Scientist: The target is an abasic site processing protein from Alphaproteobacteria, possibly a single domain of it.

Its sequence is: MCNDYEQHIRYAEYLRALEEQGLAAPPHQSEADLPRADDVRIGDLAPVMRAEGEGVVALSSMRFGFPPPASAKGGKKGGPVFNFRSEGRSFAQSRRCLIPASAFFEFTGTKYPKAKHRFTLKDAPFLCIAGLWRDVGREAAGEGEKSNQPPAFTMLTTAPGPDVAPIHDRQVVVLRPEDWRHWLHLTKPEADLLRPLPAGSLAVEEVRSGSD

The starting minibinder, of 93 residues, is: GPLTKAQIRKRVQEDYIVLGHLYEVYANAIDAAKKKGGKKGEKKVKENEKRLALVKKLTKVVDAYLGSGSPAALAALIATFDANPAEYEEIKQ

The two are predicted to dock like this:
Amino acid sequence: MCNDYEQHIRYAEYLRALEEQGLAAPPHQSEADLPRADDVRIGDLAPVMRAEGEGVVALSSMRFGFPPPASAKGGKKGGPVFNFRSEGRSFAQSRRCLIPASAFFEFTGTKYPKAKHRFTLKDAPFLCIAGLWRDVGREAAGEGEKSNQPPAFTMLTTAPGPDVAPIHDRQVVVLRPEDWRHWLHLTKPEADLLRPLPAGSLAVEEVRSGSD
Amino acid sequence: GPLTKAQIRKRVQEDYIVLGHLYEVYANAIDAAKKKGGKKGEKKVKENEKRLALVKKLTKVVDAYLGSGSPAALAALIATFDANPAEYEEIKQ
Repeated sequence: MCNDYEQHIRYAEYLRALEEQGLAAPPHQSEADLPRADDVRIGDLAPVMRAEGEGVVALSSMRFGFPPPASAKGGKKGGPVFNFRSEGRSFAQSRRCLIPASAFFEFTGTKYPKAKHRFTLKDAPFLCIAGLWRDVGREAAGEGEKSNQPPAFTMLTTAPGPDVAPIHDRQVVVLRPEDWRHWLHLTKPEADLLRPLPAGSLAVEEVRSGSD
Repeated sequence: GPLTKAQIRKRVQEDYIVLGHLYEVYANAIDAAKKKGGKKGEKKVKENEKRLALVKKLTKVVDAYLGSGSPAALAALIATFDANPAEYEEIKQ
């Protein structure tokens, strides 16, 4: 399960990547809308890409992890929902998003500190993780009142591909740039999008040794 | 009073989120039990597969209703949840 990622994308690089795919940012977005972070963790705000019509991709500030469902009891089932398994589900009626990242992290070991592994997409300036988003915090609002909480997002996961399988038994769904539009608008079959990339697509580096 | 269509959809969207979370919980429990193995692991796999099967069944009717919003899809959703009320409450704990 992925609960930590890196966002070091330069805005010029982001715009170039969009342009190469025939996509554009809204006219009033800027570098301030793509803040950098060494670690984006559950509960942190981060930039998330969503469609604003055909061919336009906006960055929105969203919180990593859906708040626990109101009906949940305590314990494990009451925690934030930061990953969703993609198998056996349809997202045609979901609010889809892309999570831009320079890298994502996975951890191994049974004792803290755990070994930290950094994954990057080869031959690309950055990667996008397929995600879902929702509005939060409207339940107590009166008529005409806007929510004062940011939207939240979660990451879709799939079975691990060859590059991730040695490290973890699940992986986030990584989309190459040519599939960004197809995920946002669901113009390809979900099975062709929500799957691990071929062997050799991701590079992995152990960036911290574990105590085990 | 009776719920509006928007209020019904909002409650069903909460179940969509709950079912996604429960899918994660039970799928991870099955994977862990398979790695453990043995009779104890096999028992846990069977128990959690039953729970995951209910999650999938409820997810199907939730997805259908959120997709169409039709009275027929809502009726199927209600019937499916009403056939499994104690089981659904149990798996949420």

Where do they meet?

Colleague: The binder's first helix lies across a site that includes the target's strand residues Phe84, Arg85 and Arg134 and loop residues Pro69, Lys77, Val81 and Ser94. Every structure and effect on binding here is computed from a model of the interface, not measured.

Scientist: Does the binder lose or gain affinity with tyrosine 16 to arginine and glutamate 24 to leucine?

Colleague: It is predicted to lose affinity, so the starting design remains our baseline. There, binder Tyr16 hydrogen-bonds to target Ser94, while binder Glu24 engages both the charge and backbone of target Arg85. Leucine's side chain can do neither, which may matter, but the mutant cannot be placed reliably.

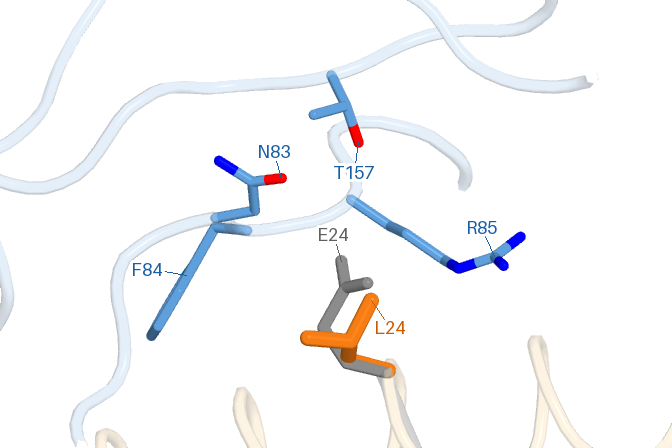
Glutamate 24 to leucine, overlaid on the earlier pose near target Asn83, Phe84 and Arg85, with the old side chain gray, the new orange and target residues blue. Only one of the repeated predictions is pictured each time, with dashes for its possible hydrogen bonds; the text counts only contacts that most of the models share.

Scientist: Is binding worse or better with glycine 20 to phenylalanine and histidine 21 to tyrosine?

Colleague: Far better, by prediction, and this becomes the baseline. Where glycine hardly reached the target, phenylalanine rests against its Phe84, Arg89, Phe91 and Leu132. Tyrosine gives up histidine's contact with target Lys77, keeps Val81 and adds Pro68, Pro69 and Ala72. Both rings plausibly bury nonpolar surface, though their contributions cannot be separated.

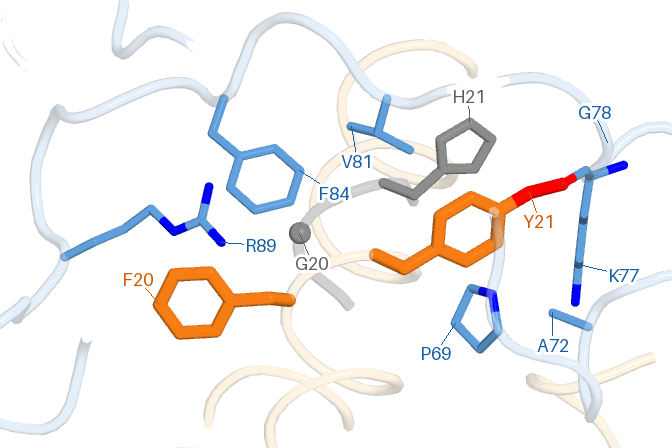
Glycine 20 to phenylalanine and histidine 21 to tyrosine, near target Pro69, Val81, Phe84 and Arg89.

Scientist: Suppose we introduce glycine 67 to alanine. What happens?

Colleague: Binding is expected to weaken. Either residue, in the binder's second helix, only grazes target Gln93. Binder Tyr16 loses its packing against that glutamine, but the contacts offer no clear reason why.

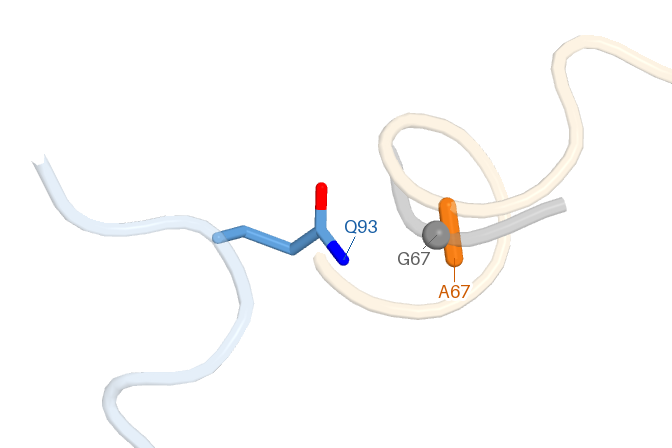
Glycine 67 to alanine, beside target Gln93.

Scientist: How does tyrosine 16 to phenylalanine with phenylalanine 20 to glutamate rank against the baseline?

Colleague: About level in the predictions, so neither is kept. Position 16 still touches target Gln93 but loses its hydrogen bond to Ser94. Glutamate packs less widely than the ring, yet bonds to that serine and forms a salt bridge with target Arg134. The gains may offset the losses.

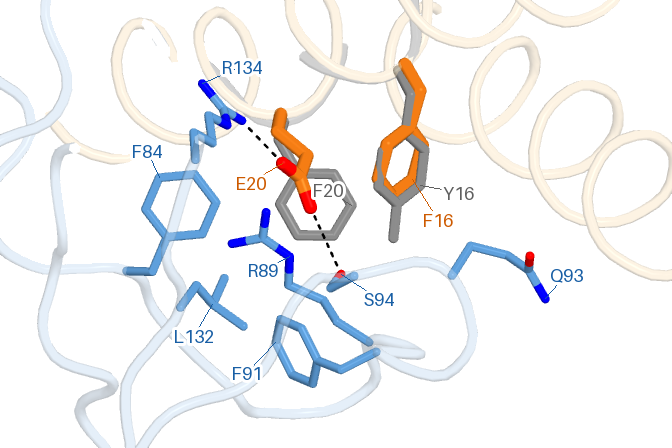
Tyrosine 16 to phenylalanine and phenylalanine 20 to glutamate, near target Phe84, Gln93, Ser94 and Arg134.

Scientist: Is affinity lost or gained with leucine 22 to isoleucine and leucine 66 to glutamine?

Colleague: A large loss is predicted, with no dependable binding position. In the baseline, binder Leu66 leans on target Gln93, while binder Leu22 has no lasting target contact. Polar glutamine may spoil packing, or isoleucine, branched near the backbone, may suit the helix less.

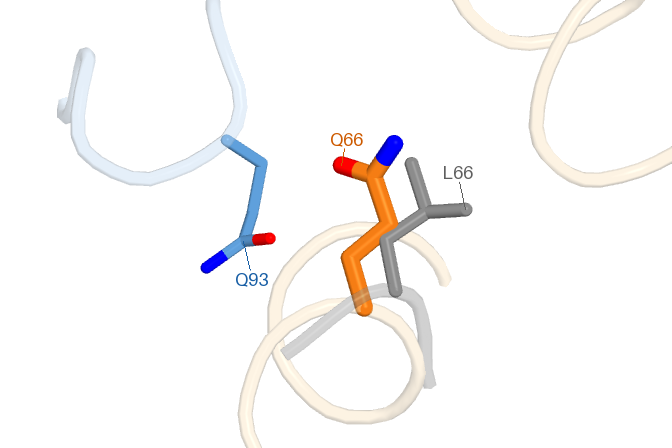
Leucine 66 to glutamine, overlaid on the earlier pose beside target Gln93.

Scientist: With tyrosine 21 to threonine and glutamate 24 to alanine, is binding to the target worse or better?

Colleague: Far worse in the model, which settles on no convincing arrangement. The mutations remove the ring covering target Pro68 and Pro69 and the charge pairing with target Arg85 and Arg89. These short replacements probably cannot fill either role.

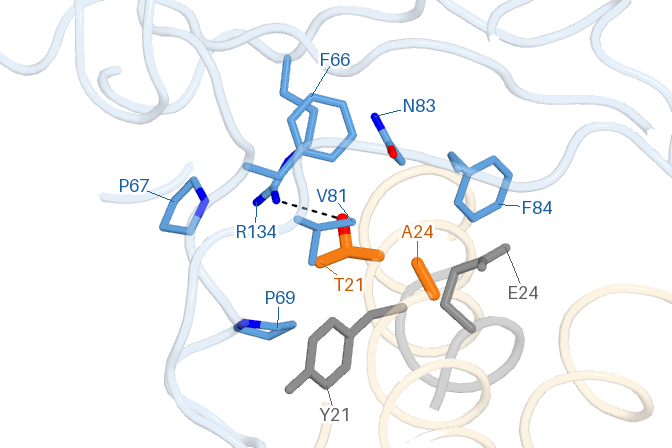
Tyrosine 21 to threonine and glutamate 24 to alanine, near target Pro69, Val81 and Phe84.

Scientist: What would happen with phenylalanine 20 to tyrosine and tyrosine 21 to phenylalanine?

Colleague: Predicted binding weakens greatly, and the binder's placement becomes uncertain. A hydroxyl at position 20 might fit poorly against target Phe91 and Leu132, or the one removed at 21 might matter, although it makes no evident hydrogen bond to the target in the baseline.

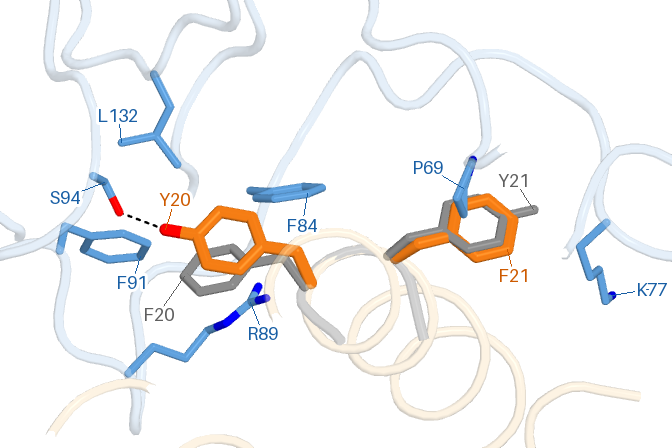
Phenylalanine 20 to tyrosine and tyrosine 21 to phenylalanine, near target Pro69, Phe84, Phe91 and Leu132.

Scientist: Where does the proline 85 to lysine mutant rank?

Colleague: Above the baseline in predicted binding, and it is carried forward. Neither residue, in the binder's third helix, keeps contact with the target, so the interface doesn't explain it. Removing proline may steady that helix.

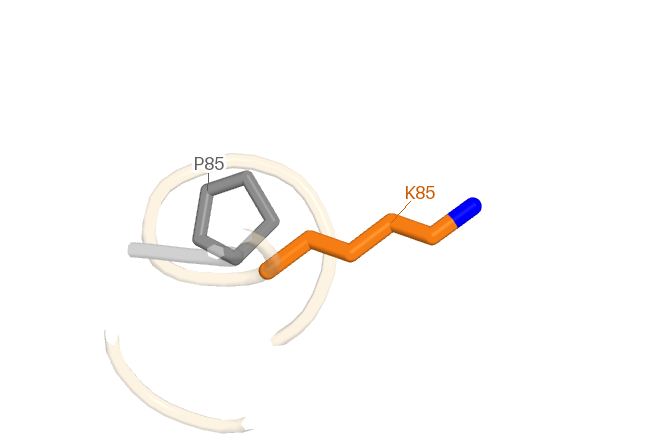
Proline 85 to lysine, with no target residue close enough to draw.

Scientist: Does tyrosine 23 to histidine gain or lose affinity?

Colleague: Neither, as computed, and the baseline stands. Both rings lie against target Arg89, which may explain the tolerance. Elsewhere, binder Lys35 gains a salt bridge to target Asp169, while binder Tyr16 leaves target Gln93.

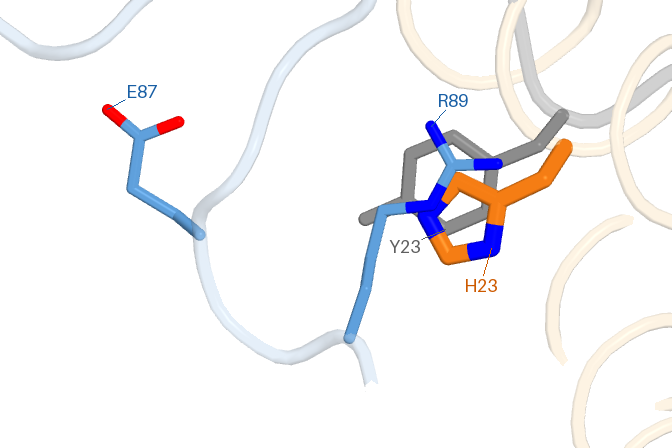
Tyrosine 23 to histidine, beside target Glu87 and Arg89.

Scientist: Is binding worse or better with isoleucine 17 to valine?

Colleague: Essentially unchanged in the prediction, so isoleucine stays. Packing moves from target Glu139 to Pro69 and Arg134, apparently an even trade between similar branched side chains.

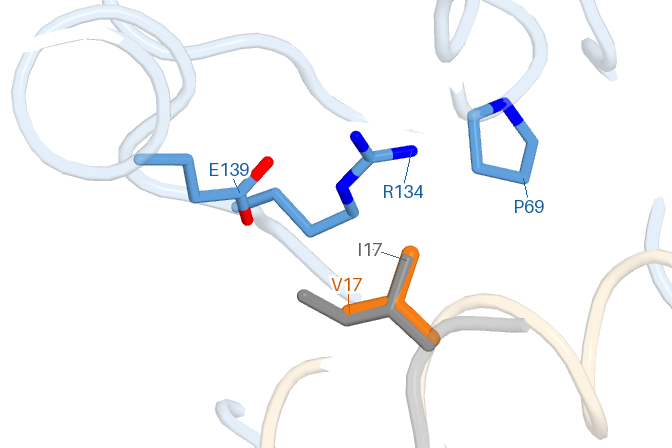
Isoleucine 17 to valine, among target Pro69, Arg134 and Glu139.

Scientist: Suppose phenylalanine 20 to glutamate comes with aspartate 63 to glutamine. What then?

Colleague: Binding is expected to improve, and both enter the baseline. Glutamate keeps only target Phe84 from the ring's partners but hydrogen-bonds to Ser94. On the second helix, glutamine bonds to the backbone of target Ser90, which the shorter aspartate scarcely reached. The earlier Glu20 mutant was level, so binder Gln63 or the retained Tyr16 may help, but neither is isolated.

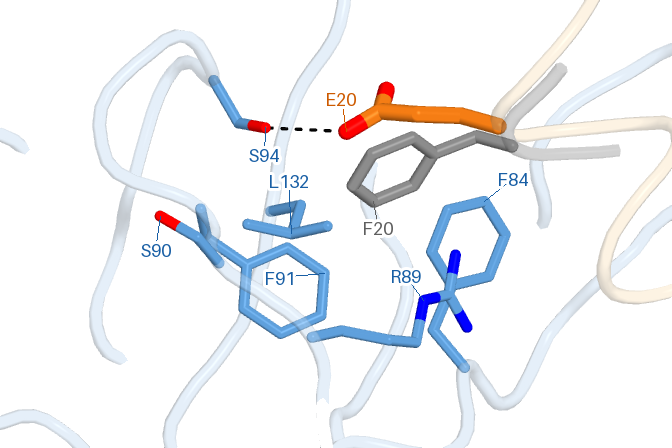
Phenylalanine 20 to glutamate, near target Phe84, Ser90 and Ser94.

Scientist: Does affinity rise or fall with tyrosine 16 to serine and isoleucine 17 to lysine?

Colleague: Predicted affinity falls sharply. Serine loses tyrosine's hold on target Gln93 and Ser94, and binder Glu20 and Gln63 lose their hydrogen bonds too. Lysine forms a salt bridge with target Glu139 but leaves Pro69. The large tyrosine may support the polar contacts around it.

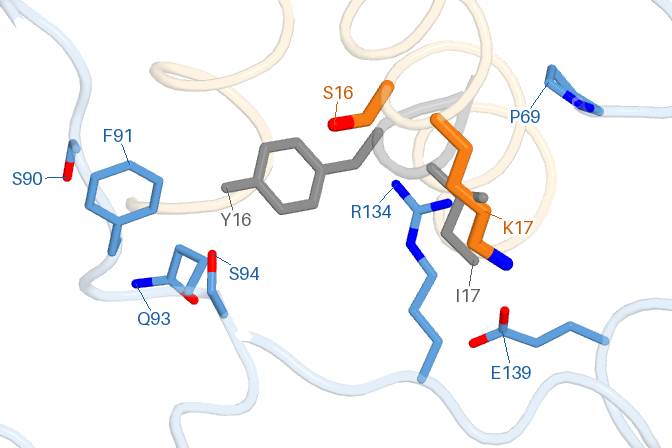
Tyrosine 16 to serine and isoleucine 17 to lysine, near target Gln93, Ser94, Arg134 and Glu139.

Scientist: And tyrosine 16 to threonine with alanine 27 to tyrosine: better or worse?

Colleague: Worse, the model predicts. Position 27 rests on target Arg85 either way, while threonine makes no persistent target contact. Despite new contacts elsewhere, the hydrogen bonds to target Ser94 and Ser90 vanish again, suggesting that position 16 needs reach.

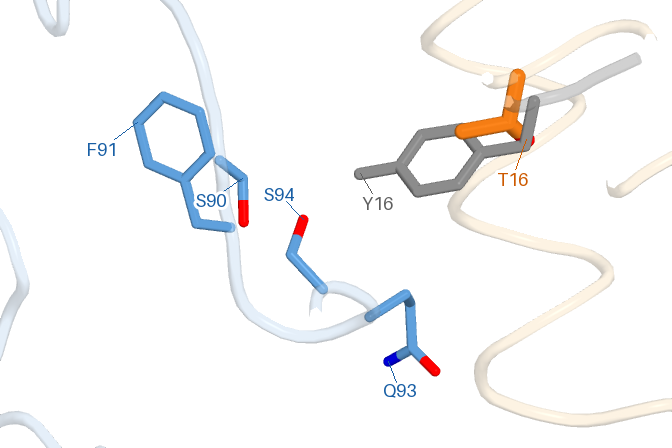
Tyrosine 16 to threonine, near target Ser90, Gln93 and Ser94.

Scientist: If we change aspartate 31 to tryptophan, what happens to binding?

Colleague: Little change is expected, and the mutation is not kept. A salt bridge to target Arg85 gives way to glancing contact with Arg85 and Asp169, so that bridge seems dispensable.

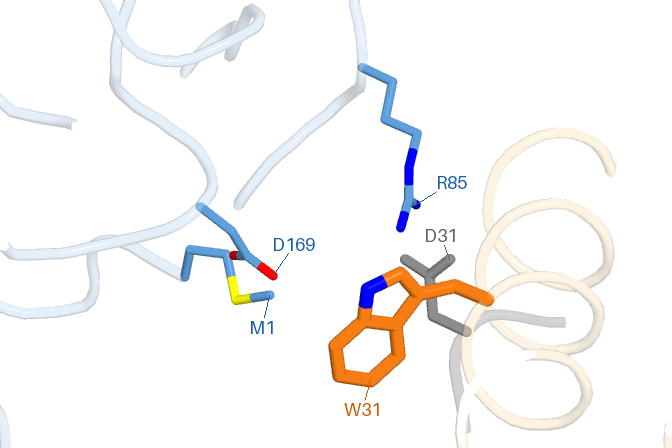
Aspartate 31 to tryptophan, near target Arg85 and Asp169.

Scientist: How should glutamate 24 to glutamine with asparagine 28 to arginine be ranked?

Colleague: Below the baseline, by prediction. Glutamine preserves the hydrogen bond to target Arg85's backbone but loses the salt bridges to Arg85 and Arg89. Position 28 also loses its hydrogen bond to target Arg85. Removing negative charge and adding positive charge probably suits this basic patch poorly.

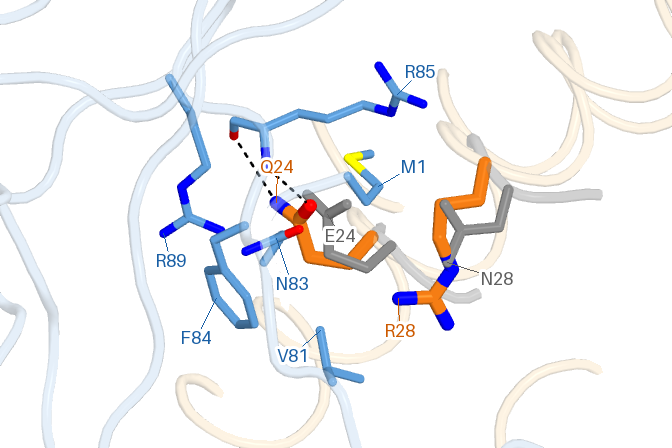
Glutamate 24 to glutamine and asparagine 28 to arginine, near target Phe84, Arg85 and Arg89.

Scientist: Do glutamate 20 to leucine and leucine 66 to tyrosine bring a gain or loss in affinity?

Colleague: A predicted loss. Leucine adds packing against target Phe91 and Leu132 but gives up the Ser94 hydrogen bond, while position 66 stays on target Gln93. Nonpolar phenylalanine served well at 20 earlier, so the bulkier tyrosine could also be responsible; the contacts don't settle it.

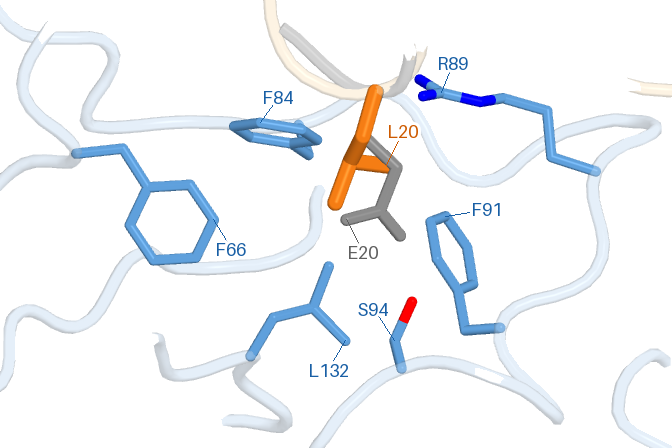
Glutamate 20 to leucine, near target Phe84, Phe91, Ser94 and Leu132.

Scientist: Is binding worse or better with isoleucine 17 to aspartate and leucine 66 to asparagine?

Colleague: Much worse, as modelled. Aspartate pairs with target Arg134 but loses packing against Pro69 and Glu139. Asparagine still meets target Gln93, yet binder Tyr16 loses its packing and binder Glu20 its hydrogen bond. A new salt bridge apparently cannot make up for the lost nonpolar bulk.

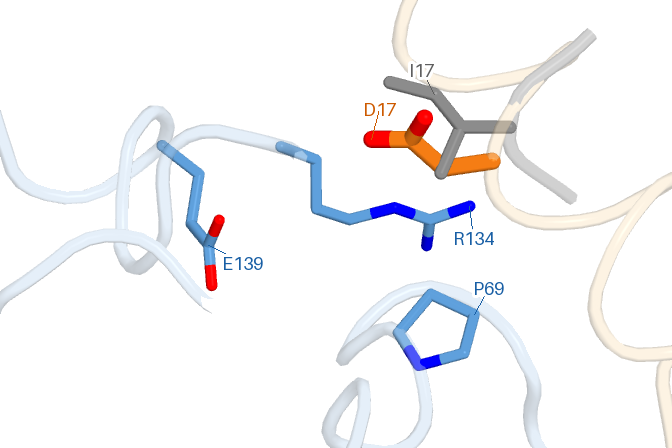
Isoleucine 17 to aspartate, among target Pro69, Arg134 and Glu139.

Scientist: Suppose we combine glutamate 24 to tryptophan with asparagine 28 to arginine. How does binding respond?

Colleague: It is expected to weaken. Tryptophan spreads onto target Gly78 and Gly79 and bonds to Asn83's backbone, but sacrifices glutamate's salt bridges. Position 28 lets go of target Arg85. Both mutants at this pair of positions share binder Arg28, so the blame cannot go to position 24 alone.

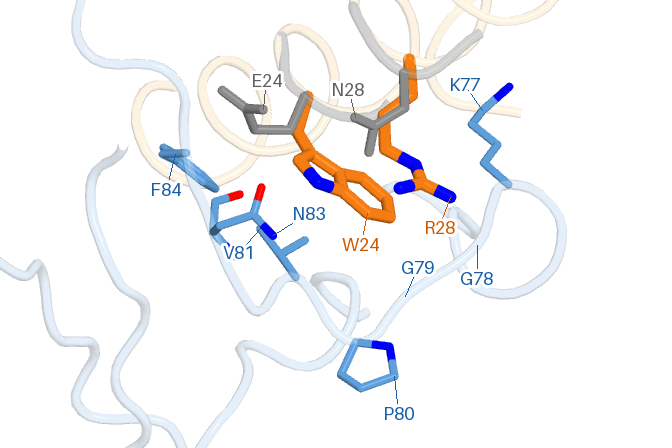
Glutamate 24 to tryptophan and asparagine 28 to arginine, near target Gly78, Gly79, Val81 and Asn83.

Scientist: Which design comes out best overall?

Colleague: The one carrying glycine 20 to glutamate, histidine 21 to tyrosine, aspartate 63 to glutamine and proline 85 to lysine. It is predicted to bind far better than the start, with a confidently modelled interface.

Its sequence is: GPLTKAQIRKRVQEDYIVLEYLYEVYANAIDAAKKKGGKKGEKKVKENEKRLALVKKLTKVVQAYLGSGSPAALAALIATFDANKAEYEEIKQ

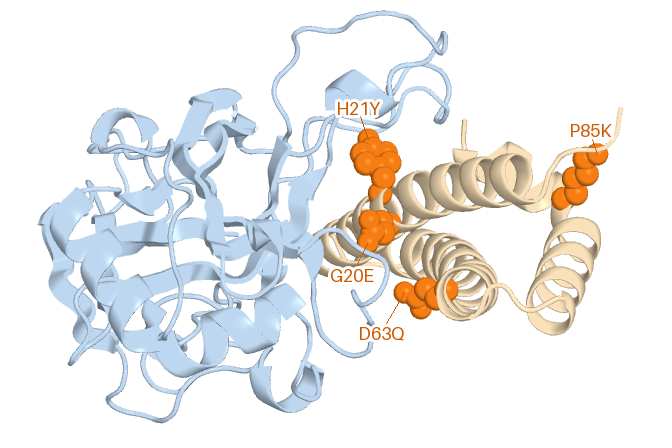
The whole final complex, with the target pale blue, the binder pale orange and side chains that differ from the start as orange spheres.

Scientist: So what does this target want from a binder?

Colleague: The predictions favor a first helix that combines packing with well-placed polar groups. That means an aromatic ring at 16 against target Gln93 and Ser94, isoleucine or valine at 17, and tyrosine at 21 over target Pro68 and Pro69. Position 20 can meet target Phe84 with phenylalanine or glutamate, the latter faring best alongside binder Tyr16 and Gln63. Glutamate at 24 and asparagine at 28 suit the patch around target Arg85. Beyond that helix, the favored binder keeps Leu66 and Gly67 and has lysine at 85, while on the first helix positions 23 and 31 show some tolerance.

The predictions disfavor small side chains at 16, charges at 17, polar replacements at 66, exchanging the rings at 20 and 21, and losing the acid at 24. Those warnings all come from paired mutations, so each is an inference about its position.